Nanobody edits against thiosulfate sulfurtransferase

The target is thiosulfate sulfurtransferase from Pseudomonadota: MKDAVADPHIVKLDVRDVDEWIAESSSPYGKDFCPRKGRIPGSVWLEWYRMMKPTPTGQMFKSPAEILAECATVGIRRDTPVVVFCFKGARASNTFVALEEAGIRDVRLYLGSWNEWSRDPSLPIDEGLPY

The starting nanobody, numbered sequentially along its chain: QVQLQESGGGLVQAGGSLRLSCAGSGRTDSIVLMAWFRQAPGKEREFVSSITWEDGFTVYRDSVKGRFTIARDNAANAVYLQMNSLKPEDTAVYYCAAPVYDSFRPYWGQGTQVTVSS

Predicted structure:
Amino acid sequence: MKDAVADPHIVKLDVRDVDEWIAESSSPYGKDFCPRKGRIPGSVWLEWYRMMKPTPTGQMFKSPAEILAECATVGIRRDTPVVVFCFKGARASNTFVALEEAGIRDVRLYLGSWNEWSRDPSLPIDEGLPY
Amino acid sequence: QVQLQESGGGLVQAGGSLRLSCAGSGRTDSIVLMAWFRQAPGKEREFVSSITWEDGFTVYRDSVKGRFTIARDNAANAVYLQMNSLKPEDTAVYYCAAPVYDSFRPYWGQGTQVTVSS
Repeated sequence: MKDAVADPHIVKLDVRDVDEWIAESSSPYGKDFCPRKGRIPGSVWLEWYRMMKPTPTGQMFKSPAEILAECATVGIRRDTPVVVFCFKGARASNTFVALEEAGIRDVRLYLGSWNEWSRDPSLPIDEGLPY
Repeated sequence: QVQLQESGGGLVQAGGSLRLSCAGSGRTDSIVLMAWFRQAPGKEREFVSSITWEDGFTVYRDSVKGRFTIARDNAANAVYLQMNSLKPEDTAVYYCAAPVYDSFRPYWGQGTQVTVSS
């Protein structure tokens, strides 16, 4: 993940909830669950829900065209290298499957995610509001 | 490392049912999601269904929604795919996959053949 943060050609895709993205909460398990709140530097944001639509029998992925349209809002195209992360890997793994089905060619997972990154004080973070 | 083994494939008539199983072994404490994929001859591998390990959040491919049900058994380190109302187009090798910690790539099982006759 350190190498991806240093490379501007790799999109760092944060799929956490809005309260995590804006540094109001460190986790889905409690506001102060992790020692730091914020973002991995250079990240772009798409909530993992944007890959899916609900149905009475469970969640379904959006079509490949719809997923690519969501990705385009943050500058991701089929040929864009992407590293996906969330808090501890579950939301990111779901997004990984969606991006693979949509035909994005180079999708990777950072399963350590915010839970790992935030706990190492030597690793850089962006704090406060993301704008 | 994680090892995945599928079972439950076979030959069935259209409209019939099968239940696939995927058992995990090794470092199963690093599993965060398990998924089913399938590949028909001459076609690309395609997503079928997934379930998150901790929350049990399920996702389905559009063409299998309402016919297939994914379930997990965390104590057995296993996932199941109940396939009802099977159609000839469901004929494929079915693979289970799991993203794991320490890898950018998921671990894959060997696959189990499902054949649906008309």

Every structure here is computed, and every verdict on binding comes from a predicted interface score rather than a measurement.

What happens if the starting nanobody takes V59T in CDR2 and Y101F in CDR3? Prediction: the variant scores below the start. V59 originally rests against target M60 and F61, while Y101 touches target L111 and G112 and hydrogen-bonds to E116. The variant has no reliable pose. Adding a hydroxyl at a greasy contact or removing one from a polar contact could each be responsible.

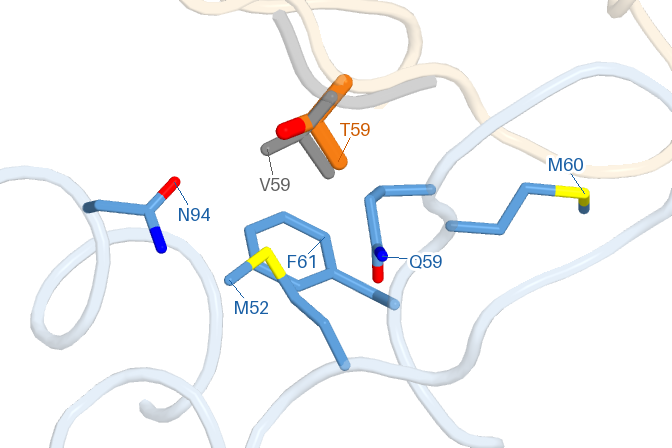
V59T beside target M52, M60 and F61, with the old side chain gray, the new one orange and target residues blue. Throughout, dashed lines are the polar contacts of just the one model drawn; the text follows the consensus of the predictions, so the two can differ.

How about E54P in CDR2 with P99G in CDR3? Prediction: a large loss. E54 hydrogen-bonds to target Y29 and pairs with K88, and P99 lies against target S93 and L109. Proline removes the charge, glycine removes the ring, and both alter backbone flexibility, which may explain why the modelled binding mode becomes uncertain.

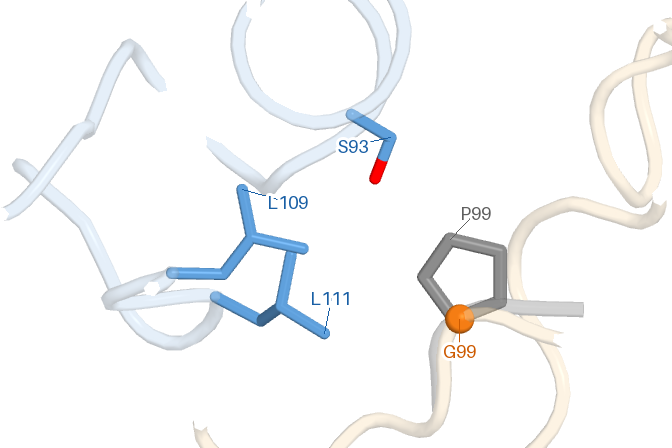
P99G near target S93, L109 and L111.

Suppose CDR3 takes Y101V and F104R? Prediction: the pair is about neutral, and the start remains the current lead. V101 keeps only the contact with target L111. R104 trades phenylalanine's contacts with target R108, L109 and Y110 for a salt bridge to D106, though it sits near the like charge of R108. Binder R61 loses its bridge to target E101, and P99 reaches target F96. Gains and losses may cancel.

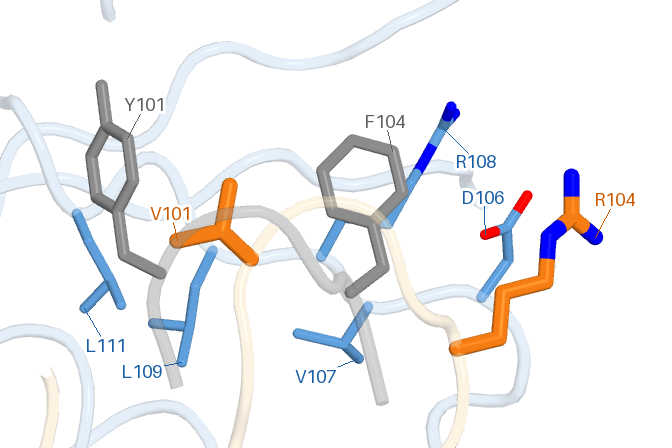
F104R and Y101V near target D106, R108 and L111, with the old binder laid onto the new pose.

What do E54I and F57I do to CDR2? Prediction: they are harmful together. Isoleucine cannot replace E54's polar bonds, and it lacks the flat ring that F57 sets against target W48, M52 and Q59. No trustworthy pose shows which matters more.

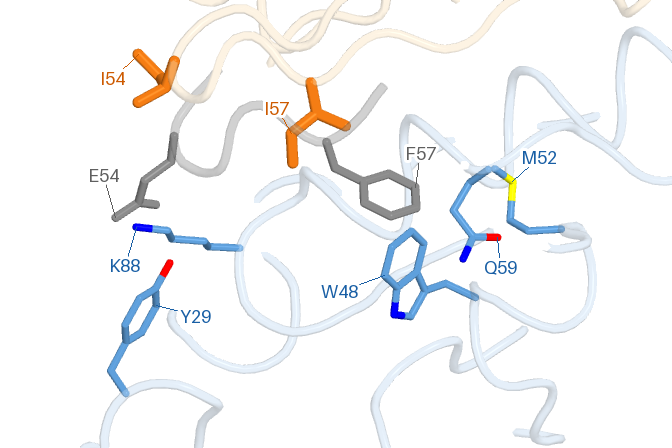
F57I and E54I near target Y29, W48, M52 and K88.

And S50A with F57Y, also in CDR2? Prediction: this variant scores far below the current lead. S50 only grazes target N94, and tyrosine keeps the ring of F57, yet the complex cannot be placed with confidence. Perhaps the added hydroxyl fits poorly by target W48 and M52, but the contacts do not settle it.

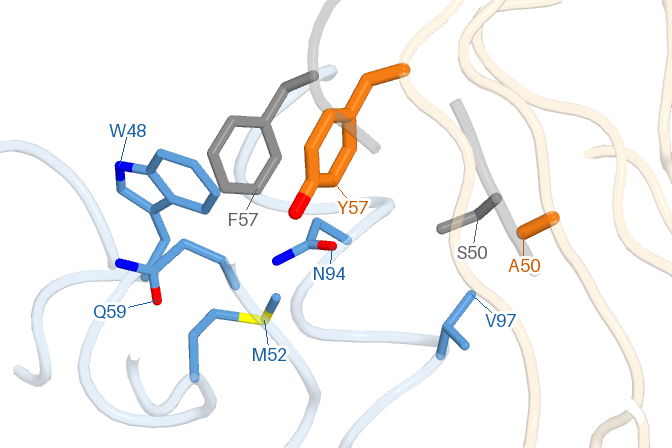
F57Y and S50A near target W48, M52, Q59 and N94.

What follows from V59I in CDR2 and V100A in CDR3? Prediction: a large gain, and this variant becomes the current lead. Where valine met target M60 and F61, the longer isoleucine meets M52 and F61. Position 100 just brushes target L111 either way. Elsewhere, binder L33 shifts from target N94 to V97, and E54 loses its bridge to K88. Better filling of a hydrophobic patch is plausible, although V100A may contribute by reshaping its loop.

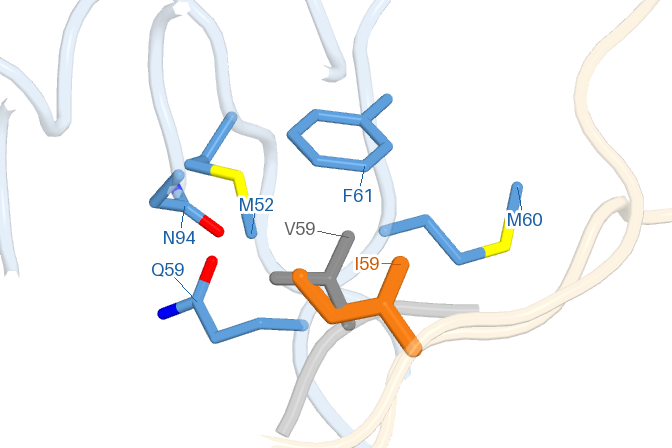
V59I beside target M52, M60 and F61.

With those edits kept, what do L33R in CDR1 and P99Y in CDR3 bring? Prediction: the variant scores far above the current lead and replaces it. L33 lay against target S93 and V97; arginine touches S93 and N94 and hydrogen-bonds to S93 and the A90 backbone. Y99 keeps proline's contacts with target S93 and F96 and exchanges L109 for V97. Binder V32 and T52 also gain contacts. The pair seems to match a helical surface with both polar and greasy parts, though neither edit can be credited alone.

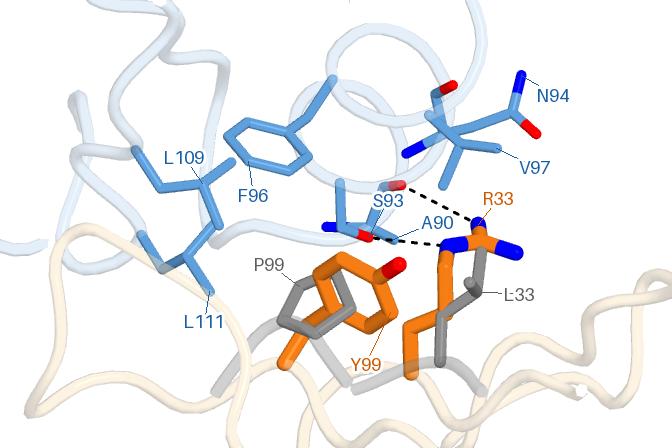
P99Y and L33R against target A90, S93, N94, F96 and V97.

From this design, what about R33I and I59V? Prediction: a large loss. Isoleucine cannot make R33's hydrogen bonds, and valine shortens a side chain that now spans target M52, Q59, M60 and F61. Either could account for the lack of a dependable pose.

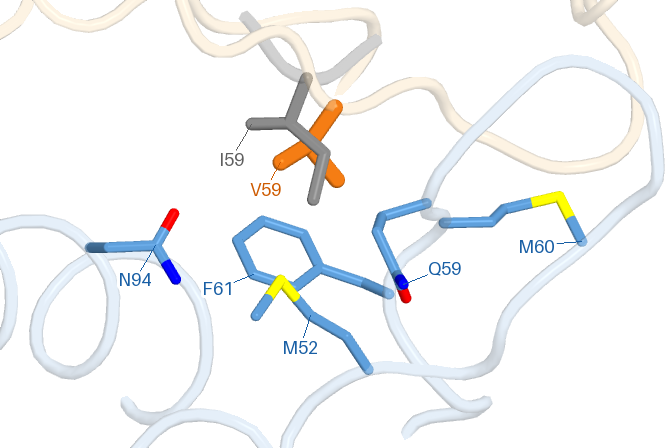
I59V beside target M52, Q59, M60 and F61.

How does R33E fare alongside F104I in CDR3? Prediction: the pair is very harmful, and its placement is uncertain. Glutamate reverses the charge and cannot donate a hydrogen bond to the target's A90 backbone. Isoleucine removes the ring of F104, which in the current lead leans on target R108 while its backbone bonds to that of L109.

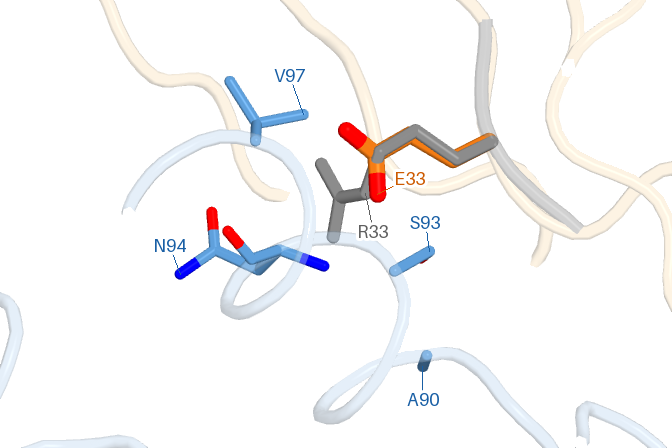
R33E near target A90, S93 and N94, with the variant laid onto the earlier pose.

What if the edits are F57P and F104W? Prediction: the variant falls far below the current lead, with no convincing pose. Proline takes the aromatic ring away from target W48 and M52 and constrains CDR2. Tryptophan stays aromatic but may be too bulky beside target R108.

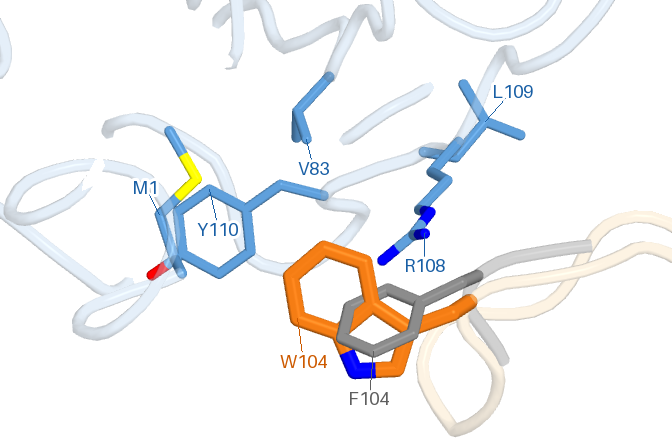
F104W near target M1, R108, L109 and Y110.

Where do E54F and Y101V take the design? Prediction: to a large loss and an unresolved binding mode. In the current lead, E54 again pairs with target K88, while Y101 hydrogen-bonds to the K88 backbone and touches L111. Both edits therefore disturb the hold on one target residue. Y101V was tolerated earlier, but in another background and with another partner.

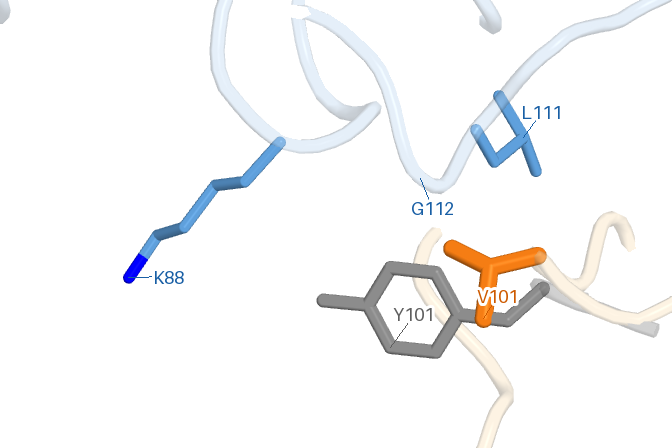
Y101V near target K88, L111 and G112, with the variant laid onto the earlier pose.

And if E54F comes with F104H? Prediction: this also scores far below the current lead. The charge facing target K88 is gone, and a smaller, more polar ring replaces the one beside R108. The shared E54F is a suspect, but without a reliable pose or a single-edit variant it remains only that.

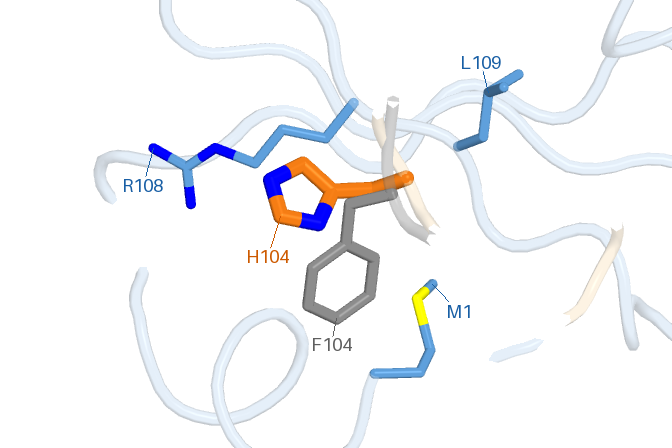
F104H near target M1, R108 and L109, with the variant laid onto the earlier pose.

What comes of leucine at both positions, R33L and Y99L? Prediction: a large loss. L33 still touches target S93 and N94 but makes none of arginine's hydrogen bonds. L99 keeps target S93 and F96 and swaps V97 for L109. Binder T52 leaves target A90, and R61 regains its bridge to target E101. Simply covering this surface appears to be insufficient.

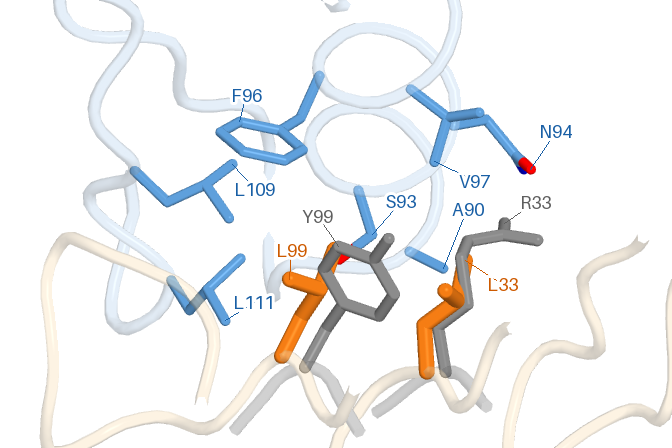
Y99L and R33L against target A90, S93, N94, F96, V97 and L109.

What about pairing Y99L with I59V? Prediction: this is very harmful too, even with R33 present. L99 again exchanges target V97 for L109, and binder T52 again loses target A90. V59 retains target M52, M60 and F61 but gives up Q59. The repeated pattern suggests that tyrosine helps seat the nanobody, although the shorter residue 59 may share the blame.

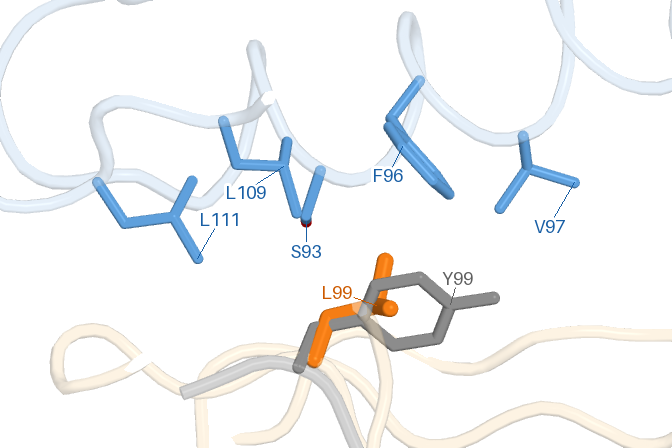
Y99L near target S93, F96, V97 and L109.

How do E54S and Y101R compare with the current lead? Prediction: they score below it. R101 preserves tyrosine's contact with target L111 and its hydrogen bond to the K88 backbone, whereas S54 makes no lasting contact. The missing salt bridge is a likely cause, though a new positive charge near target K88 could also cost something.

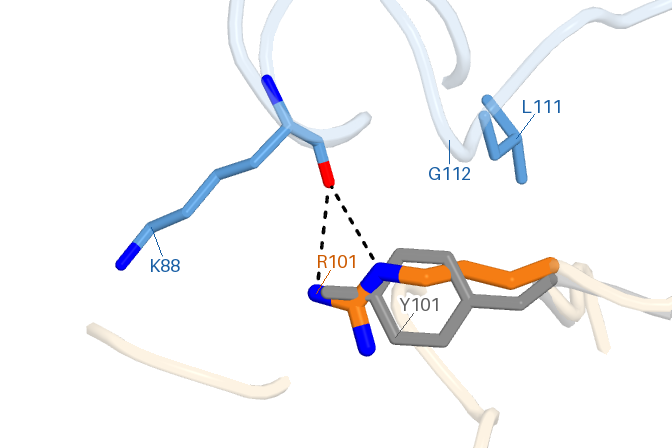
Y101R near target K88, L111 and G112.

What is the effect of V32I in CDR1 with F57N in CDR2? Prediction: a large loss, with no dependable placement. V32 fits against target G89, A90 and L111, where a longer side chain might crowd. Asparagine puts a small polar group where F57 covered target W48 and M52.

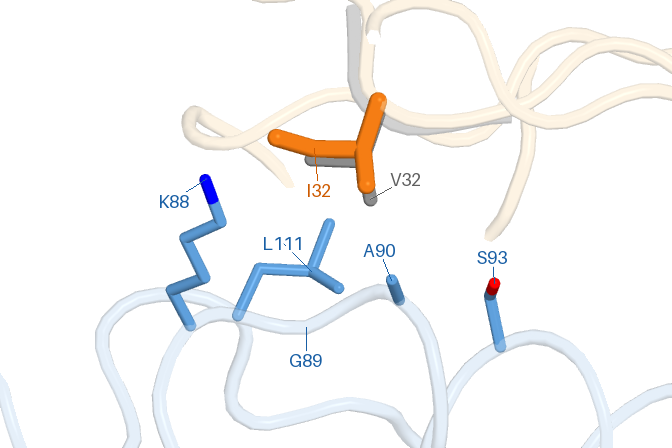
V32I near target G89, A90 and L111.

Suppose two side chains shrink, through R33A and I59S? Prediction: the variant scores far below the current lead. Alanine offers no side-chain hydrogen bonds to target A90 or S93, and serine is a poor match for target M52 and F61. Weakening both sites probably explains the uncertain pose.

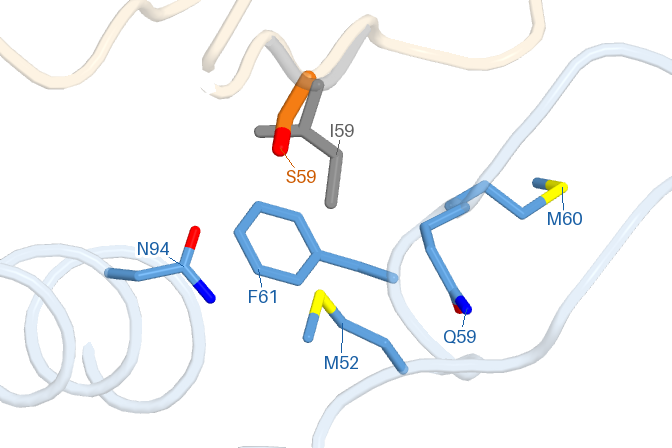
I59S near target M52, M60 and F61, with the variant laid onto the earlier pose.

What do R33Q and F104L do? Prediction: they are very harmful together, and no reliable pose emerges. Glutamine can donate hydrogen bonds but lacks arginine's reach and charge. Leucine is hydrophobic but offers target R108 no aromatic face. Either difference could matter.

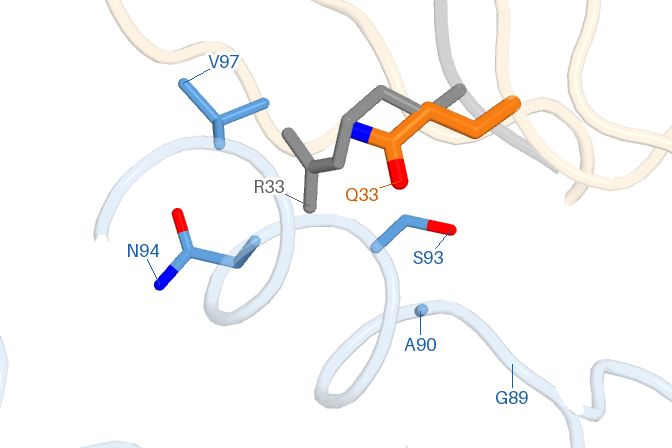
R33Q near target A90, S93 and N94.

The best design overall carries L33R, V59I, P99Y and V100A, and scores far above the start with a confidently predicted interface: QVQLQESGGGLVQAGGSLRLSCAGSGRTDSIVRMAWFRQAPGKEREFVSSITWEDGFTIYRDSVKGRFTIARDNAANAVYLQMNSLKPEDTAVYYCAAYAYDSFRPYWGQGTQVTVSS

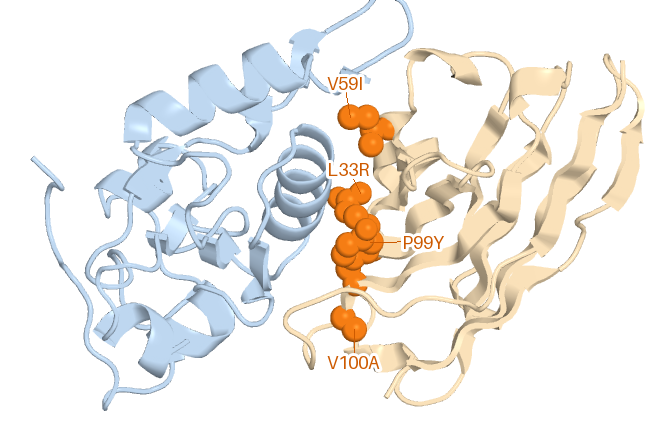
The final complex, target pale blue and binder pale orange, with side chains that differ from the start as orange spheres.

What does this target want from a binder? The predictions favor arginine at binder position 33, hydrogen-bonding to target A90 and S93, together with tyrosine at 99 against S93, F96 and V97. They favor hydrophobic cover of target W48, M52, M60 and F61, supplied by F57 and I59 and extended by framework F47 toward V97. Around the edges, the best design keeps compact V32 by target G89, acidic E54 opposite K88, a hydrogen bond from Y101 to the K88 backbone, and F104 along R108 and L109. Binder R105 adds salt bridges to target E100 and D106.

The predictions argue against shrinking 59 or making it polar, replacing R33, Y99 or F57, and removing the charge at 54. Positions 101 and 104 tolerate change in the starting design, but every variant that alters them in the best design scores lower. Because all edits come in pairs, these preferences are inferences about combinations, and none establishes the worth of a residue alone.